# How a nanobody can match a mixed loop-and-strand surface on a YlxR family protein

The target here is a YlxR family protein from Glycomycetaceae, and the sequence shown may be only one domain of it. The binder is a nanobody. The site poses an awkward chemical problem because it does not have a single character. Leu62 and Pro63 on a strand, with Pro50 and Leu69 on nearby loops, offer nonpolar surface. Around them sit the charged side chains of Asp49, Arg53, Glu57, Arg60, Asp64 and Arg68, and the loops also expose polar groups at Thr51, Ser52 and Ser70. A binder has to decide, position by position, whether to offer grease, a hydrogen bond or a charge.

All structures and outcomes below were computed from models and interface scoring; none was measured in an experiment. Whether any of these designs really binds is unknown.

Target sequence: MKQTKGAARVRSPREEVDLPVVRNARPIRTCAGCRKRTTADRLLRIVADPTSRTGGEPVRLLPDPKRRLSGRGVHVHRSGQCLELALRKRALGRALRVEGKVDAGAVRTFFDSEA

Starting nanobody: QVQLVESGGGLVQAGGSLRLSCGASGTISGLQAMGWYRQASGKQRELVASITSGGYTRYADSVKGRFTISRDNAKNTVYLQMNSLKPEDTAVYYCKAWLNRGGRIDDYWGQGTQVTVSS

Backbone model:
Amino acid sequence: MKQTKGAARVRSPREEVDLPVVRNARPIRTCAGCRKRTTADRLLRIVADPTSRTGGEPVRLLPDPKRRLSGRGVHVHRSGQCLELALRKRALGRALRVEGKVDAGAVRTFFDSEA
Amino acid sequence: QVQLVESGGGLVQAGGSLRLSCGASGTISGLQAMGWYRQASGKQRELVASITSGGYTRYADSVKGRFTISRDNAKNTVYLQMNSLKPEDTAVYYCKAWLNRGGRIDDYWGQGTQVTVSS
């Protein structure tokens, strides 16, 4: 005697419904400052300037608000507090695989122009 | 198969100006930045100026206020406008391109163009 029964099926009149399209979804990222997770569009993407990786000089960090710059990125909330926390913890350099000091001047200027 | 073609070098009097050009061609998808280095006789090659595809510029301290880097997106060409030239600007100037190749930044160099500034 069988005892397994089929799961209830919910039939939608629109069998070909729009499924969630994760290809266009805002991916979840962690703020390197406060470590809270949110959608990437609420964060500033920061990349290392590929042209400033010469030895001995701090590596310049570039704001990438439109997420157009290629390479490894790190995200922070668009606030000076999260930026400074991430800098104090050296989280930006670690995430970007920078072995020396970083120069956050361009990112600070970006936040100042938004405030 | 990346080709960088420099032009615009030459001999110029101190206080004069020159404009260098560098066009990038070949398999240049992934182009992230272009720029100029220079090497004076007996010295190491040093960055003069660079510009990213996003428009961020960088200059050596010795050329700030005198040199301007710009780019022509349609031609994949970078320009270096060099004003108020000094004898210490005399060097071979090399174009450099940074390309993203599968997540790695590869660099490519031009053959160089001589700039000579006489007093």

Residues are numbered sequentially along each chain, so the nanobody numbers do not follow an antibody numbering scheme.

In the starting model, the nanobody's first loop (CDR1) used Gln32 to pack on the target's Ser70 and to hydrogen-bond with both its side chain and its backbone. In the second loop region (CDR2), Ser50 hydrogen-bonded to Thr51 and packed on it. Tyr56 lay on Leu62 and Pro63, with a hydrogen bond to the backbone of Pro63. The backbone of Thr57 hydrogen-bonded to Arg60, while Arg58 reached the backbone of Thr51 and packed on Ser52. From the third loop (CDR3), Trp98 packed on Pro50 and Thr51 and hydrogen-bonded to the backbone of Pro50. This design was the first template, and each trial is compared with the template of its moment.

## 1. Gly54Ile

This mutation was in CDR2. Gly54, having no side chain, only grazed the target's Leu69.

The variant ranked better than the template and replaced it. Ile54 now packed on Arg68 and Leu69. Elsewhere, Arg58 gained packing on Thr51, and Ile105 in CDR3 came to rest on Pro50. The likely reason is that a nonpolar side chain covered Leu69, where glycine had offered almost nothing.

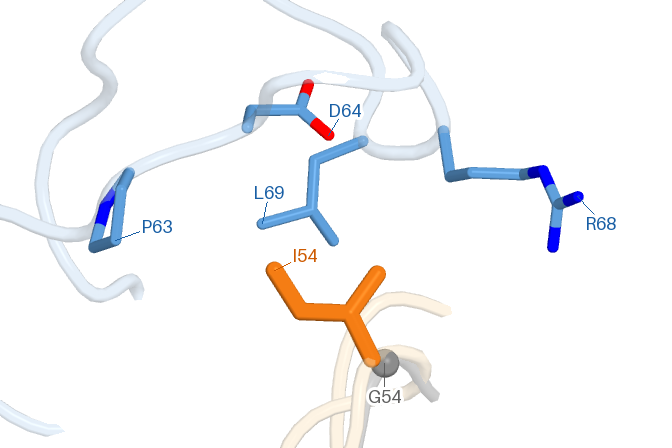
Close-up of Gly54Ile with the target's Pro63, Asp64, Arg68 and Leu69; the old side chain is gray, the new one orange and the target's residues blue. In every panel, a dashed line is a polar contact in that particular model; the description keeps to bonds found in a majority of the models.

## 2. Thr52Lys, Ile54Trp and Trp98Pro

Two of these mutations were in CDR2 and one in CDR3. Thr52 made slight contact with Asp49, Pro50 and Leu62. Ile54 packed on Arg68 and Leu69, and Trp98 packed on Thr51 while hydrogen-bonding to the backbone of Pro50.

The triple variant was far less likely to bind, by the model, so the template stayed as it was. The prediction did not settle on a trustworthy arrangement, which means no new contacts can be read from it. One plausible contributor is position 98, since proline's side chain cannot form the hydrogen bond that tryptophan made. The trial cannot separate that loss from the effects of the other two mutations.

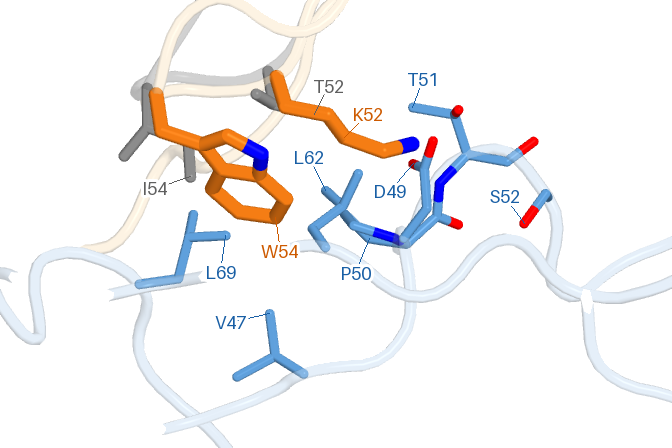
Close-up of Ile54Trp and Thr52Lys, laid onto the earlier design's pose, with the target's Val47, Asp49, Pro50, Thr51, Ser52, Leu62 and Leu69.

## 3. Ala33His, Arg58His and Trp98Leu

Ala33, in CDR1, lightly touched Pro50 and Thr51. Arg58, in CDR2, hydrogen-bonded to the side chain and backbone of Thr51 and packed on Thr51 and Arg60. Trp98 again supplied its hydrogen bond to the backbone of Pro50 and its packing on Thr51.

Together, the three mutations were predicted to destabilize the complex by a large margin, and the template was kept. With no dependable model of the bound state, the new side chains' contacts are unknown. Leucine is nonpolar like much of tryptophan, but its side chain cannot hydrogen-bond, which may have mattered here. Blame still has to be shared among all three positions.

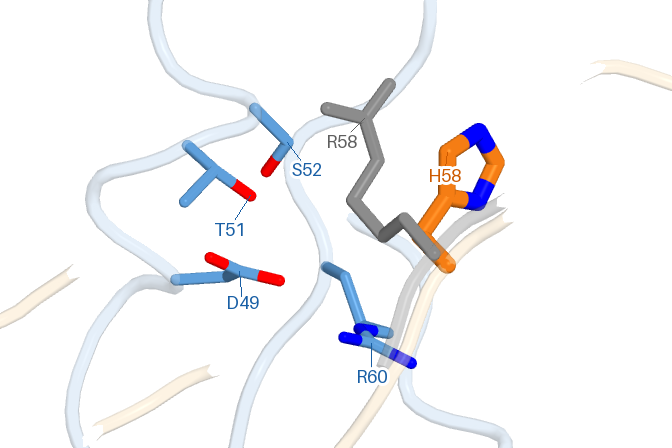
Close-up of Arg58His, laid onto the earlier design's pose, with the target's Asp49, Thr51, Ser52 and Arg60.

## 4. Ser50Met, Tyr56Lys and Ile105Pro

Ser50 hydrogen-bonded to Thr51 and packed on it. Tyr56 now packed on Leu62, Pro63 and Ala106, and Ile105 packed on Pro50.

This combination ranked far worse, and the template did not change. The model gave no reliable placement for the variant. Lys56 would have put a positive charge beside Leu62 and Pro63, a poor chemical match that may have contributed, though the trial does not isolate it.

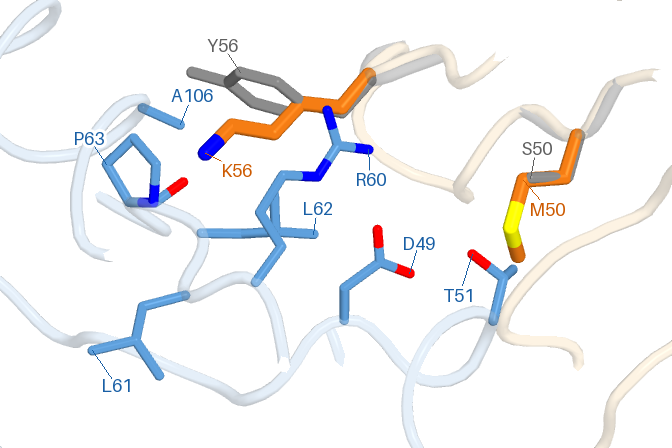
Close-up of Tyr56Lys and Ser50Met, laid onto the earlier design's pose, with the target's Asp49, Thr51, Arg60, Leu61, Leu62, Pro63 and Ala106.

## 5. Tyr56Trp

This single mutation tested a larger aromatic side chain in CDR2. Tyr56 packed on Leu62, Pro63 and Ala106.

Trp56 was predicted to bind worse than the template, which therefore remained in place. The new side chain packed on the same three target residues, but Ile105 lost its packing on Pro50. Tryptophan's extra bulk may have been hard to accommodate without disturbing the rest of the interface. That is an inference, as the direct contacts at position 56 do not explain the drop.

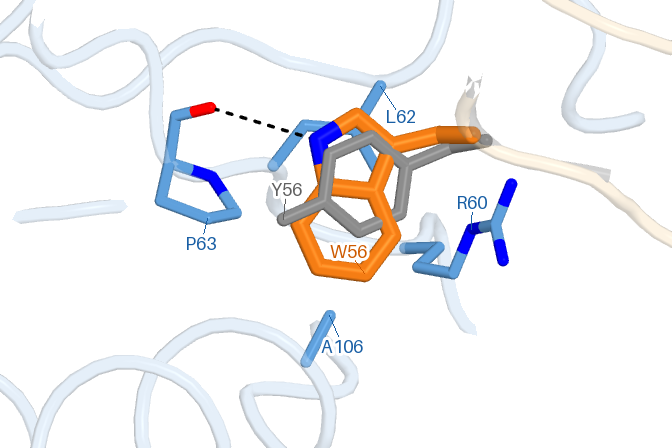
Close-up of Tyr56Trp with the target's Arg60, Leu62, Pro63 and Ala106.

## 6. Tyr56Leu

The same tyrosine, with the same packing on Leu62, Pro63 and Ala106, was next exchanged for a nonpolar side chain without an aromatic ring.

The result was weaker predicted binding, and the template carried on unchanged. Leu56 still packed on Leu62 and Pro63 but no longer on Ala106. Arg58 gained a salt bridge with Asp49 while losing its packing on Thr51; Gln32 lost its packing on Ser70, and Ile54 its packing on Arg68. Leucine probably covered this patch less well than a flat aromatic ring, and the new salt bridge did not make up the difference.

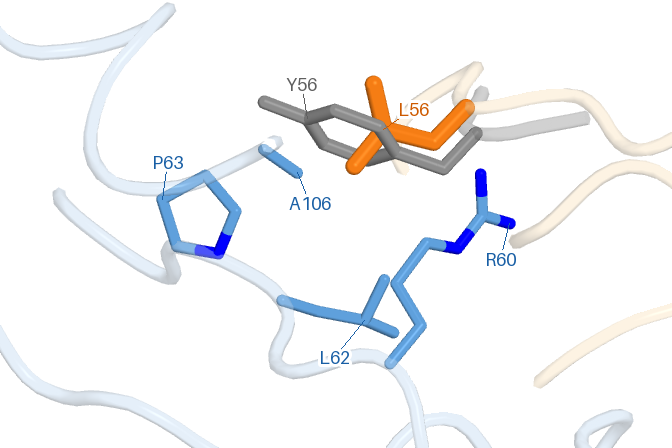
Close-up of Tyr56Leu with the target's Arg60, Leu62, Pro63 and Ala106.

## 7. Ser50Tyr

Ser50, a small CDR2 residue, hydrogen-bonded to Thr51 and packed on it. Here it alone was mutated.

By the model, the variant was far less likely to bind, and the template held. No convincing bound arrangement emerged. Tyrosine also carries a hydroxyl group, so the more likely problem was size: a large ring had to fit where a small side chain had been.

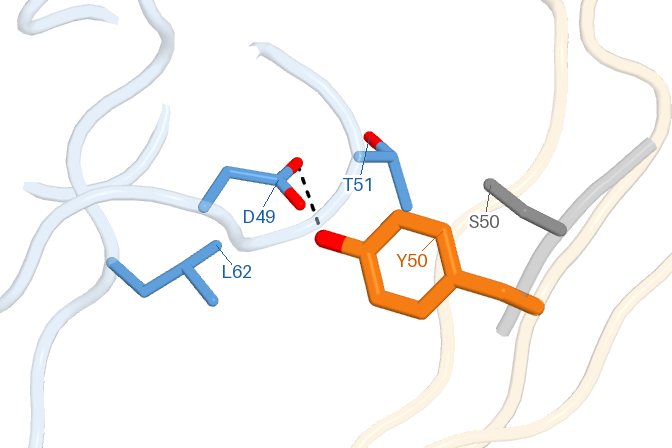
Close-up of Ser50Tyr with the target's Asp49, Thr51 and Leu62.

## 8. Gln32Glu, Ser50Glu and Ile54Val

Gln32 packed on Pro50, Leu69 and Ser70 and hydrogen-bonded to the side chain and backbone of Ser70. Ser50 kept its hydrogen bond and packing with Thr51, and Ile54 its packing on Arg68 and Leu69.

The three mutations together were predicted to weaken binding greatly, leaving the template as before. Their contacts could not be judged, because the predicted pose was unreliable. Two new negative charges, replacing neutral side chains, may have suited this part of the site badly. Neither glutamate was tested alone, and the smaller Val54 may also have played a part.

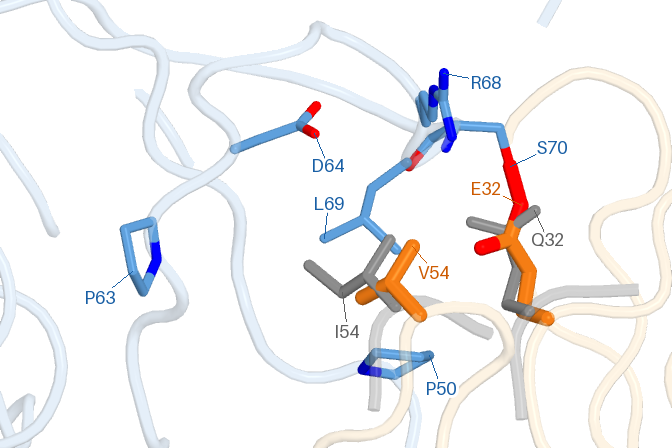
Close-up of Gln32Glu and Ile54Val with the target's Pro50, Pro63, Asp64, Arg68, Leu69 and Ser70.

## 9. Gln32Ala

This mutation cut the Gln32 side chain short, putting at stake its packing on Pro50, Leu69 and Ser70 and both of its hydrogen bonds to Ser70.

The variant came out about level with the template, which was retained. Ala32 packed only on Pro50. Other contacts went too: the hydrogen bond from Ser50 to Thr51, the packing of Arg58 on Thr51, and a hydrogen bond from Asn100 in CDR3 to Ser70. Such losses would suggest a worse result, so the contacts do not explain the tie. Perhaps glutamine's hydrogen bonds were worth little overall, since polar groups must give up water to form them.

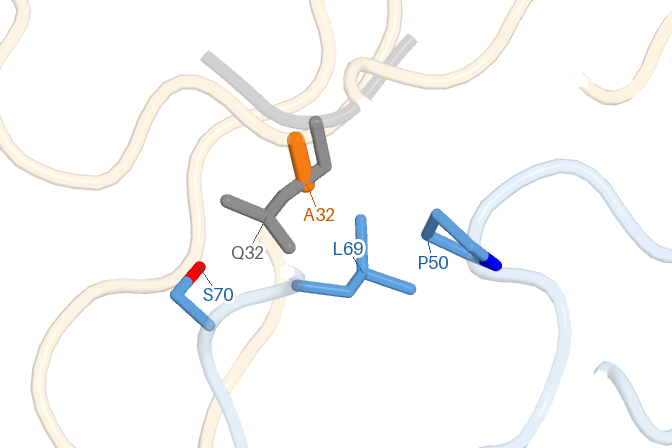
Close-up of Gln32Ala with the target's Pro50, Leu69 and Ser70.

## 10. Tyr56Phe

This mutation removed the hydroxyl of Tyr56 and kept its ring. In the template, the tyrosine packed on Leu62, Pro63 and Ala106.

Predicted binding was essentially unchanged, and the template stayed in use. Phe56 packed on Leu62 and Pro63, without the contact to Ala106. The aromatic ring seems to have done most of the work here, with the hydroxyl adding little.

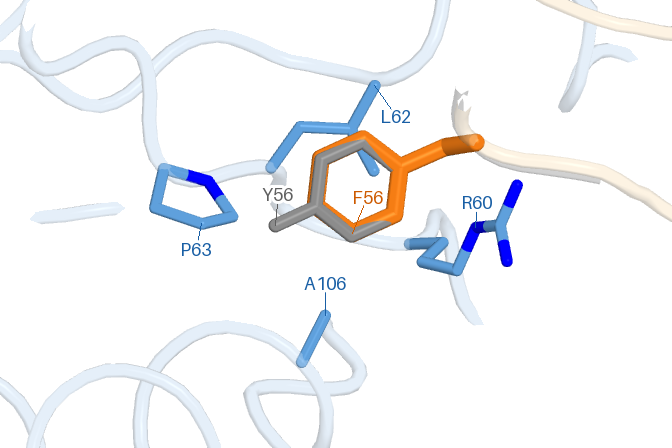
Close-up of Tyr56Phe with the target's Arg60, Leu62, Pro63 and Ala106.

## 11. Gln32Leu

Position 32 came up again, this time with a nonpolar side chain of moderate size. Gln32 still packed on Pro50, Leu69 and Ser70 and hydrogen-bonded to Ser70.

Leu32 was predicted to stabilize the complex relative to the template, and it was carried forward. It packed on the same three target residues without the hydrogen bonds, while Ile54 gained packing on Asp64. A nonpolar side chain probably suited Pro50 and Leu69 better than a polar one, and unlike alanine it was large enough to reach both.

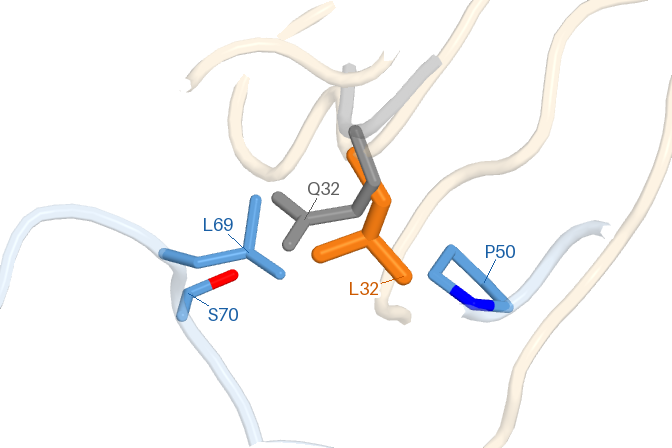
Close-up of Gln32Leu with the target's Pro50, Leu69 and Ser70.

## 12. Thr52Val, Tyr56Phe and Asp106Val

Thr52 brushed against Asp49, Pro50 and Leu62. Tyr56 packed on Leu62 and Pro63 in the current template. Asp106, in CDR3, had no steady contact with the target.

This set ranked better, and all three mutations entered the template. Val52 packed on Leu62 and Leu69, Phe56 kept the packing on Leu62 and Pro63, and Val106 still had no steady contact. Arg58 lost its packing on Thr51. Added nonpolar contact from Val52 is a reasonable explanation, but the gain belongs to the set. Tyr56Phe had made little difference alone on an earlier template, and the contacts do not show what Asp106Val contributed.

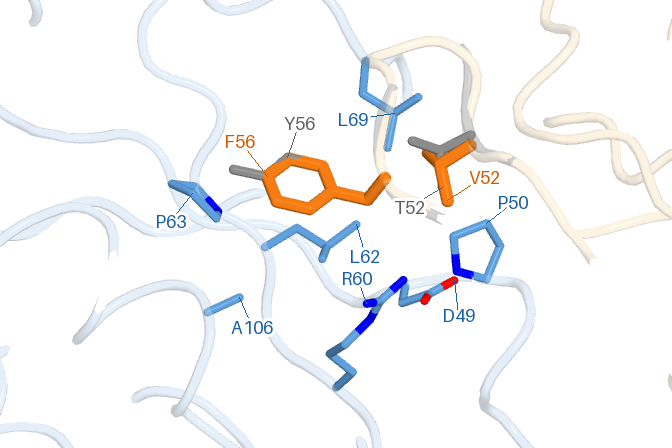
Close-up of Tyr56Phe and Thr52Val with the target's Asp49, Pro50, Arg60, Leu62, Pro63, Leu69 and Ala106.

## 13. Ser53Thr

Ser53 sat in CDR2 at the margin of the interface, where it made only faint contact with Leu69.

The mutation left the ranking about the same, so the template was not replaced. Thr53 touched Leu69 just as faintly. One extra methyl group at a position with so little contact probably had little to act on.

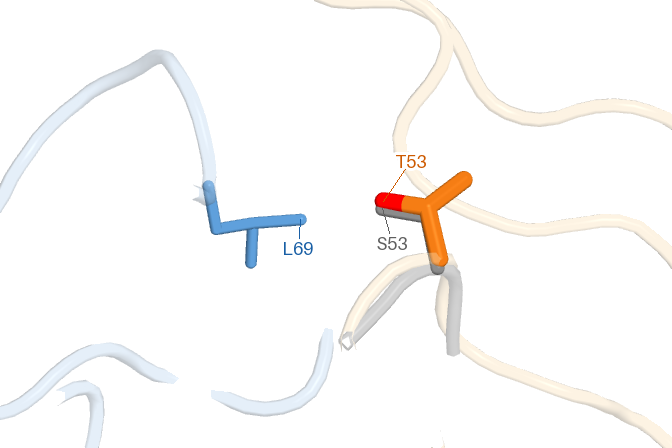
Close-up of Ser53Thr with the target's Leu69.

## 14. Val52Leu, Ile54Asn and Asn100Gly

Val52 packed on Leu62 and Leu69, and Ile54 on Asp64, Arg68 and Leu69. Asn100, in CDR3, was in marginal contact with Ser70 and Gly71.

The triple variant was predicted to bind far worse, and the template survived intact. Its pose was too uncertain to assign contacts. Asn54 would have set a polar side chain against Leu69 in place of a nonpolar one, which may be part of the cause. The data do not divide the loss among the three.

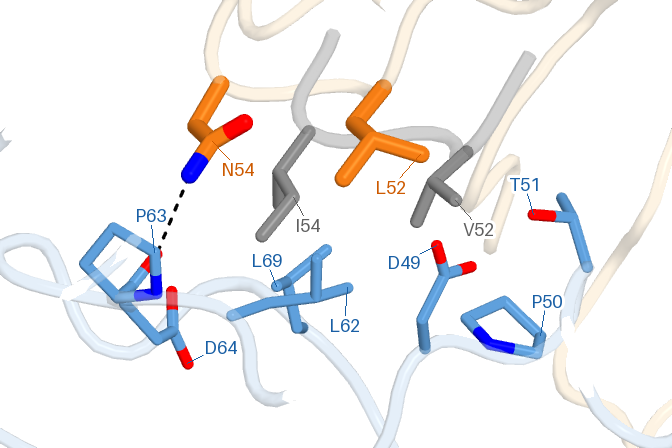
Close-up of Val52Leu and Ile54Asn with the target's Asp49, Pro50, Thr51, Leu62, Pro63, Asp64 and Leu69.

## 15. Leu32Pro, Ser50Gly and Arg58Lys

Leu32 packed on Pro50 and Leu69. Ser50 hydrogen-bonded to Thr51 and packed on it. Arg58 hydrogen-bonded to the backbone of Thr51 and packed on Ser52 and Arg60.

These mutations were predicted to destabilize the complex severely, and none was adopted. Again, the model offered no firm arrangement to inspect. Glycine has no side chain with which to replace serine's hydrogen bond, a likely but unisolated contributor. Lys58 kept the positive charge, so charge alone was evidently not enough to rescue the combination.

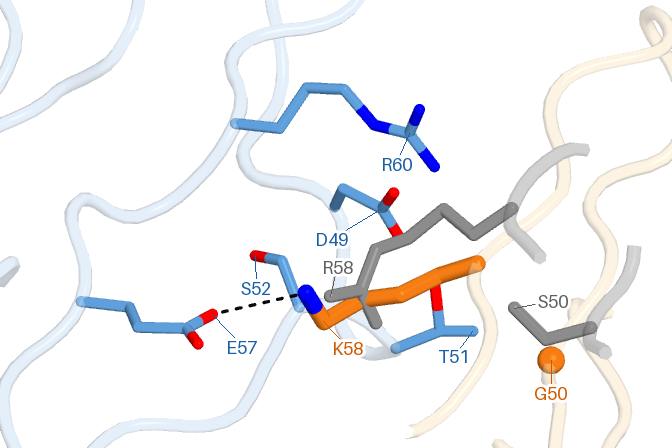
Close-up of Arg58Lys and Ser50Gly with the target's Asp49, Thr51, Ser52, Glu57 and Arg60.

## 16. Phe56Asp

A lone mutation replaced the aromatic ring of Phe56, which packed on Leu62 and Pro63, with a small acidic side chain.

The variant ranked far worse, and Phe56 was kept in the template. No dependable pose was found. The probable reason is that a negative charge is a poor partner for the nonpolar surface of Leu62 and Pro63.

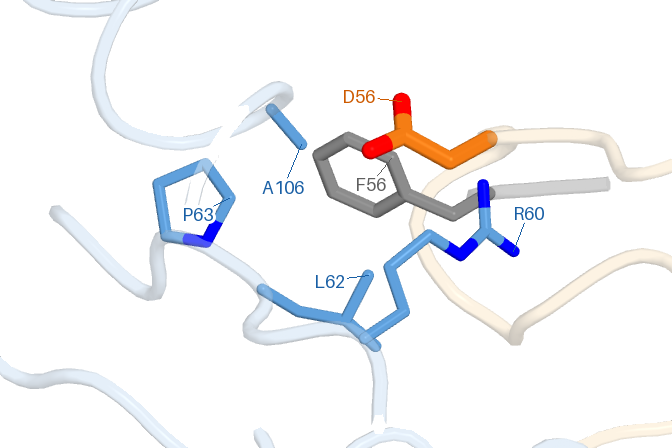
Close-up of Phe56Asp with the target's Arg60, Leu62, Pro63 and Ala106.

## 17. Val52Thr, Ile54Gly and Phe56Tyr

These mutations restored the starting residues at three CDR2 positions. Val52 packed on Leu62 and Leu69, Ile54 on Asp64, Arg68 and Leu69, and Phe56 on Leu62 and Pro63.

Predicted binding weakened by a large margin, so the template was left alone. Thr52 made only passing contact with Asp49, Pro50, Leu62 and Leu69, and Gly54 hardly met Leu69. Tyr56 packed on Leu62, Pro63 and Leu69 and hydrogen-bonded to the backbone of Pro63, while Leu32 lost its packing on Leu69. The likely cause is the loss of nonpolar contact at positions 52 and 54, which the hydrogen bond from Tyr56 did not offset.

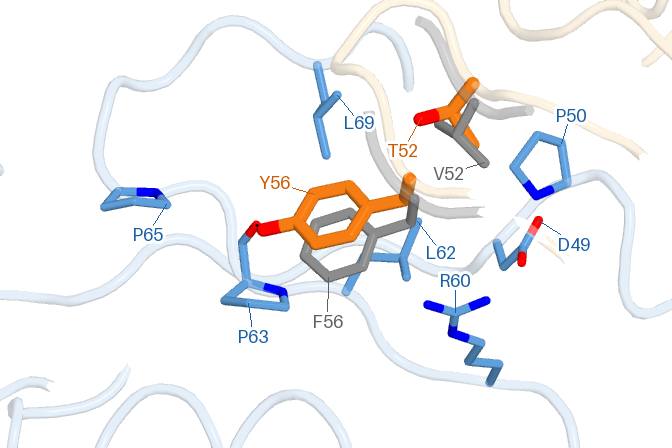
Close-up of Phe56Tyr and Val52Thr with the target's Asp49, Pro50, Arg60, Leu62, Pro63, Pro65 and Leu69.

## The final design

The best design overall was the template set in trial 12. It carried Gln32Leu, Thr52Val, Gly54Ile, Tyr56Phe and Asp106Val, and it ranked far better than the starting nanobody, with a confidently predicted interface.

Final nanobody: QVQLVESGGGLVQAGGSLRLSCGASGTISGLLAMGWYRQASGKQRELVASIVSIGFTRYADSVKGRFTISRDNAKNTVYLQMNSLKPEDTAVYYCKAWLNRGGRIVDYWGQGTQVTVSS

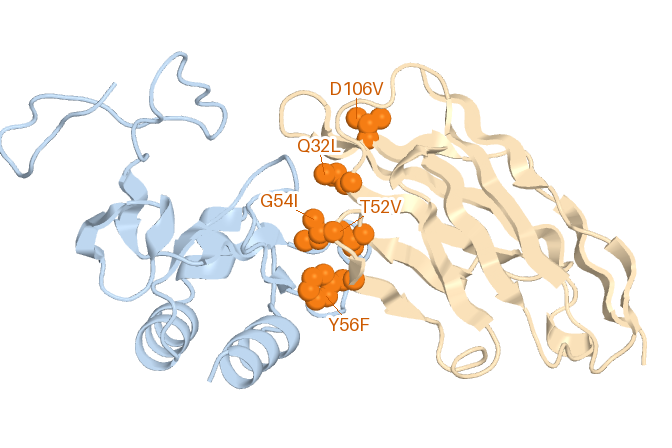
The whole final complex, with the target pale blue, the binder pale orange, and the side chains that differ from the start shown as orange spheres.

## What this target wants from a binder

The predictions favor a nonpolar core surrounded by a few well-kept polar contacts. Position 56 is the best tested. It wants an aromatic ring of moderate size against Leu62 and Pro63: phenylalanine and tyrosine were about equal when compared directly, tryptophan and leucine were worse, and aspartate was far worse. Lysine also failed there, but only in company with other mutations.

Position 54 favors isoleucine over glycine for covering Leu69 and Arg68. Valine, tryptophan and asparagine appeared only in failed combinations, so their own effects remain open. Position 32 favors leucine, which lies on Pro50 and Leu69; alanine merely matched glutamine. Valine at position 52 looks helpful against Leu62 and Leu69, though it was never tested alone.

The polar contacts deserve care. Ser50 is best kept small, since tyrosine alone was strongly disfavored, and its hydrogen bond to Thr51 is worth preserving. Arg58, which reaches the backbone of Thr51, and Trp98, which combines packing with a hydrogen bond to the backbone of Pro50, are also sensible to keep. The evidence for those two is weaker, because they were changed only alongside other residues. The backbone hydrogen bond from Thr57 to Arg60 persisted in the final model, but that position was never tested.

What to avoid most clearly is a negative charge facing Leu62 and Pro63, or a bulky side chain in place of Ser50. More broadly, the predictions favor filling the gaps over Leu62 and Leu69 with nonpolar side chains while leaving the hydrogen bonds around Pro50 and Thr51 undisturbed.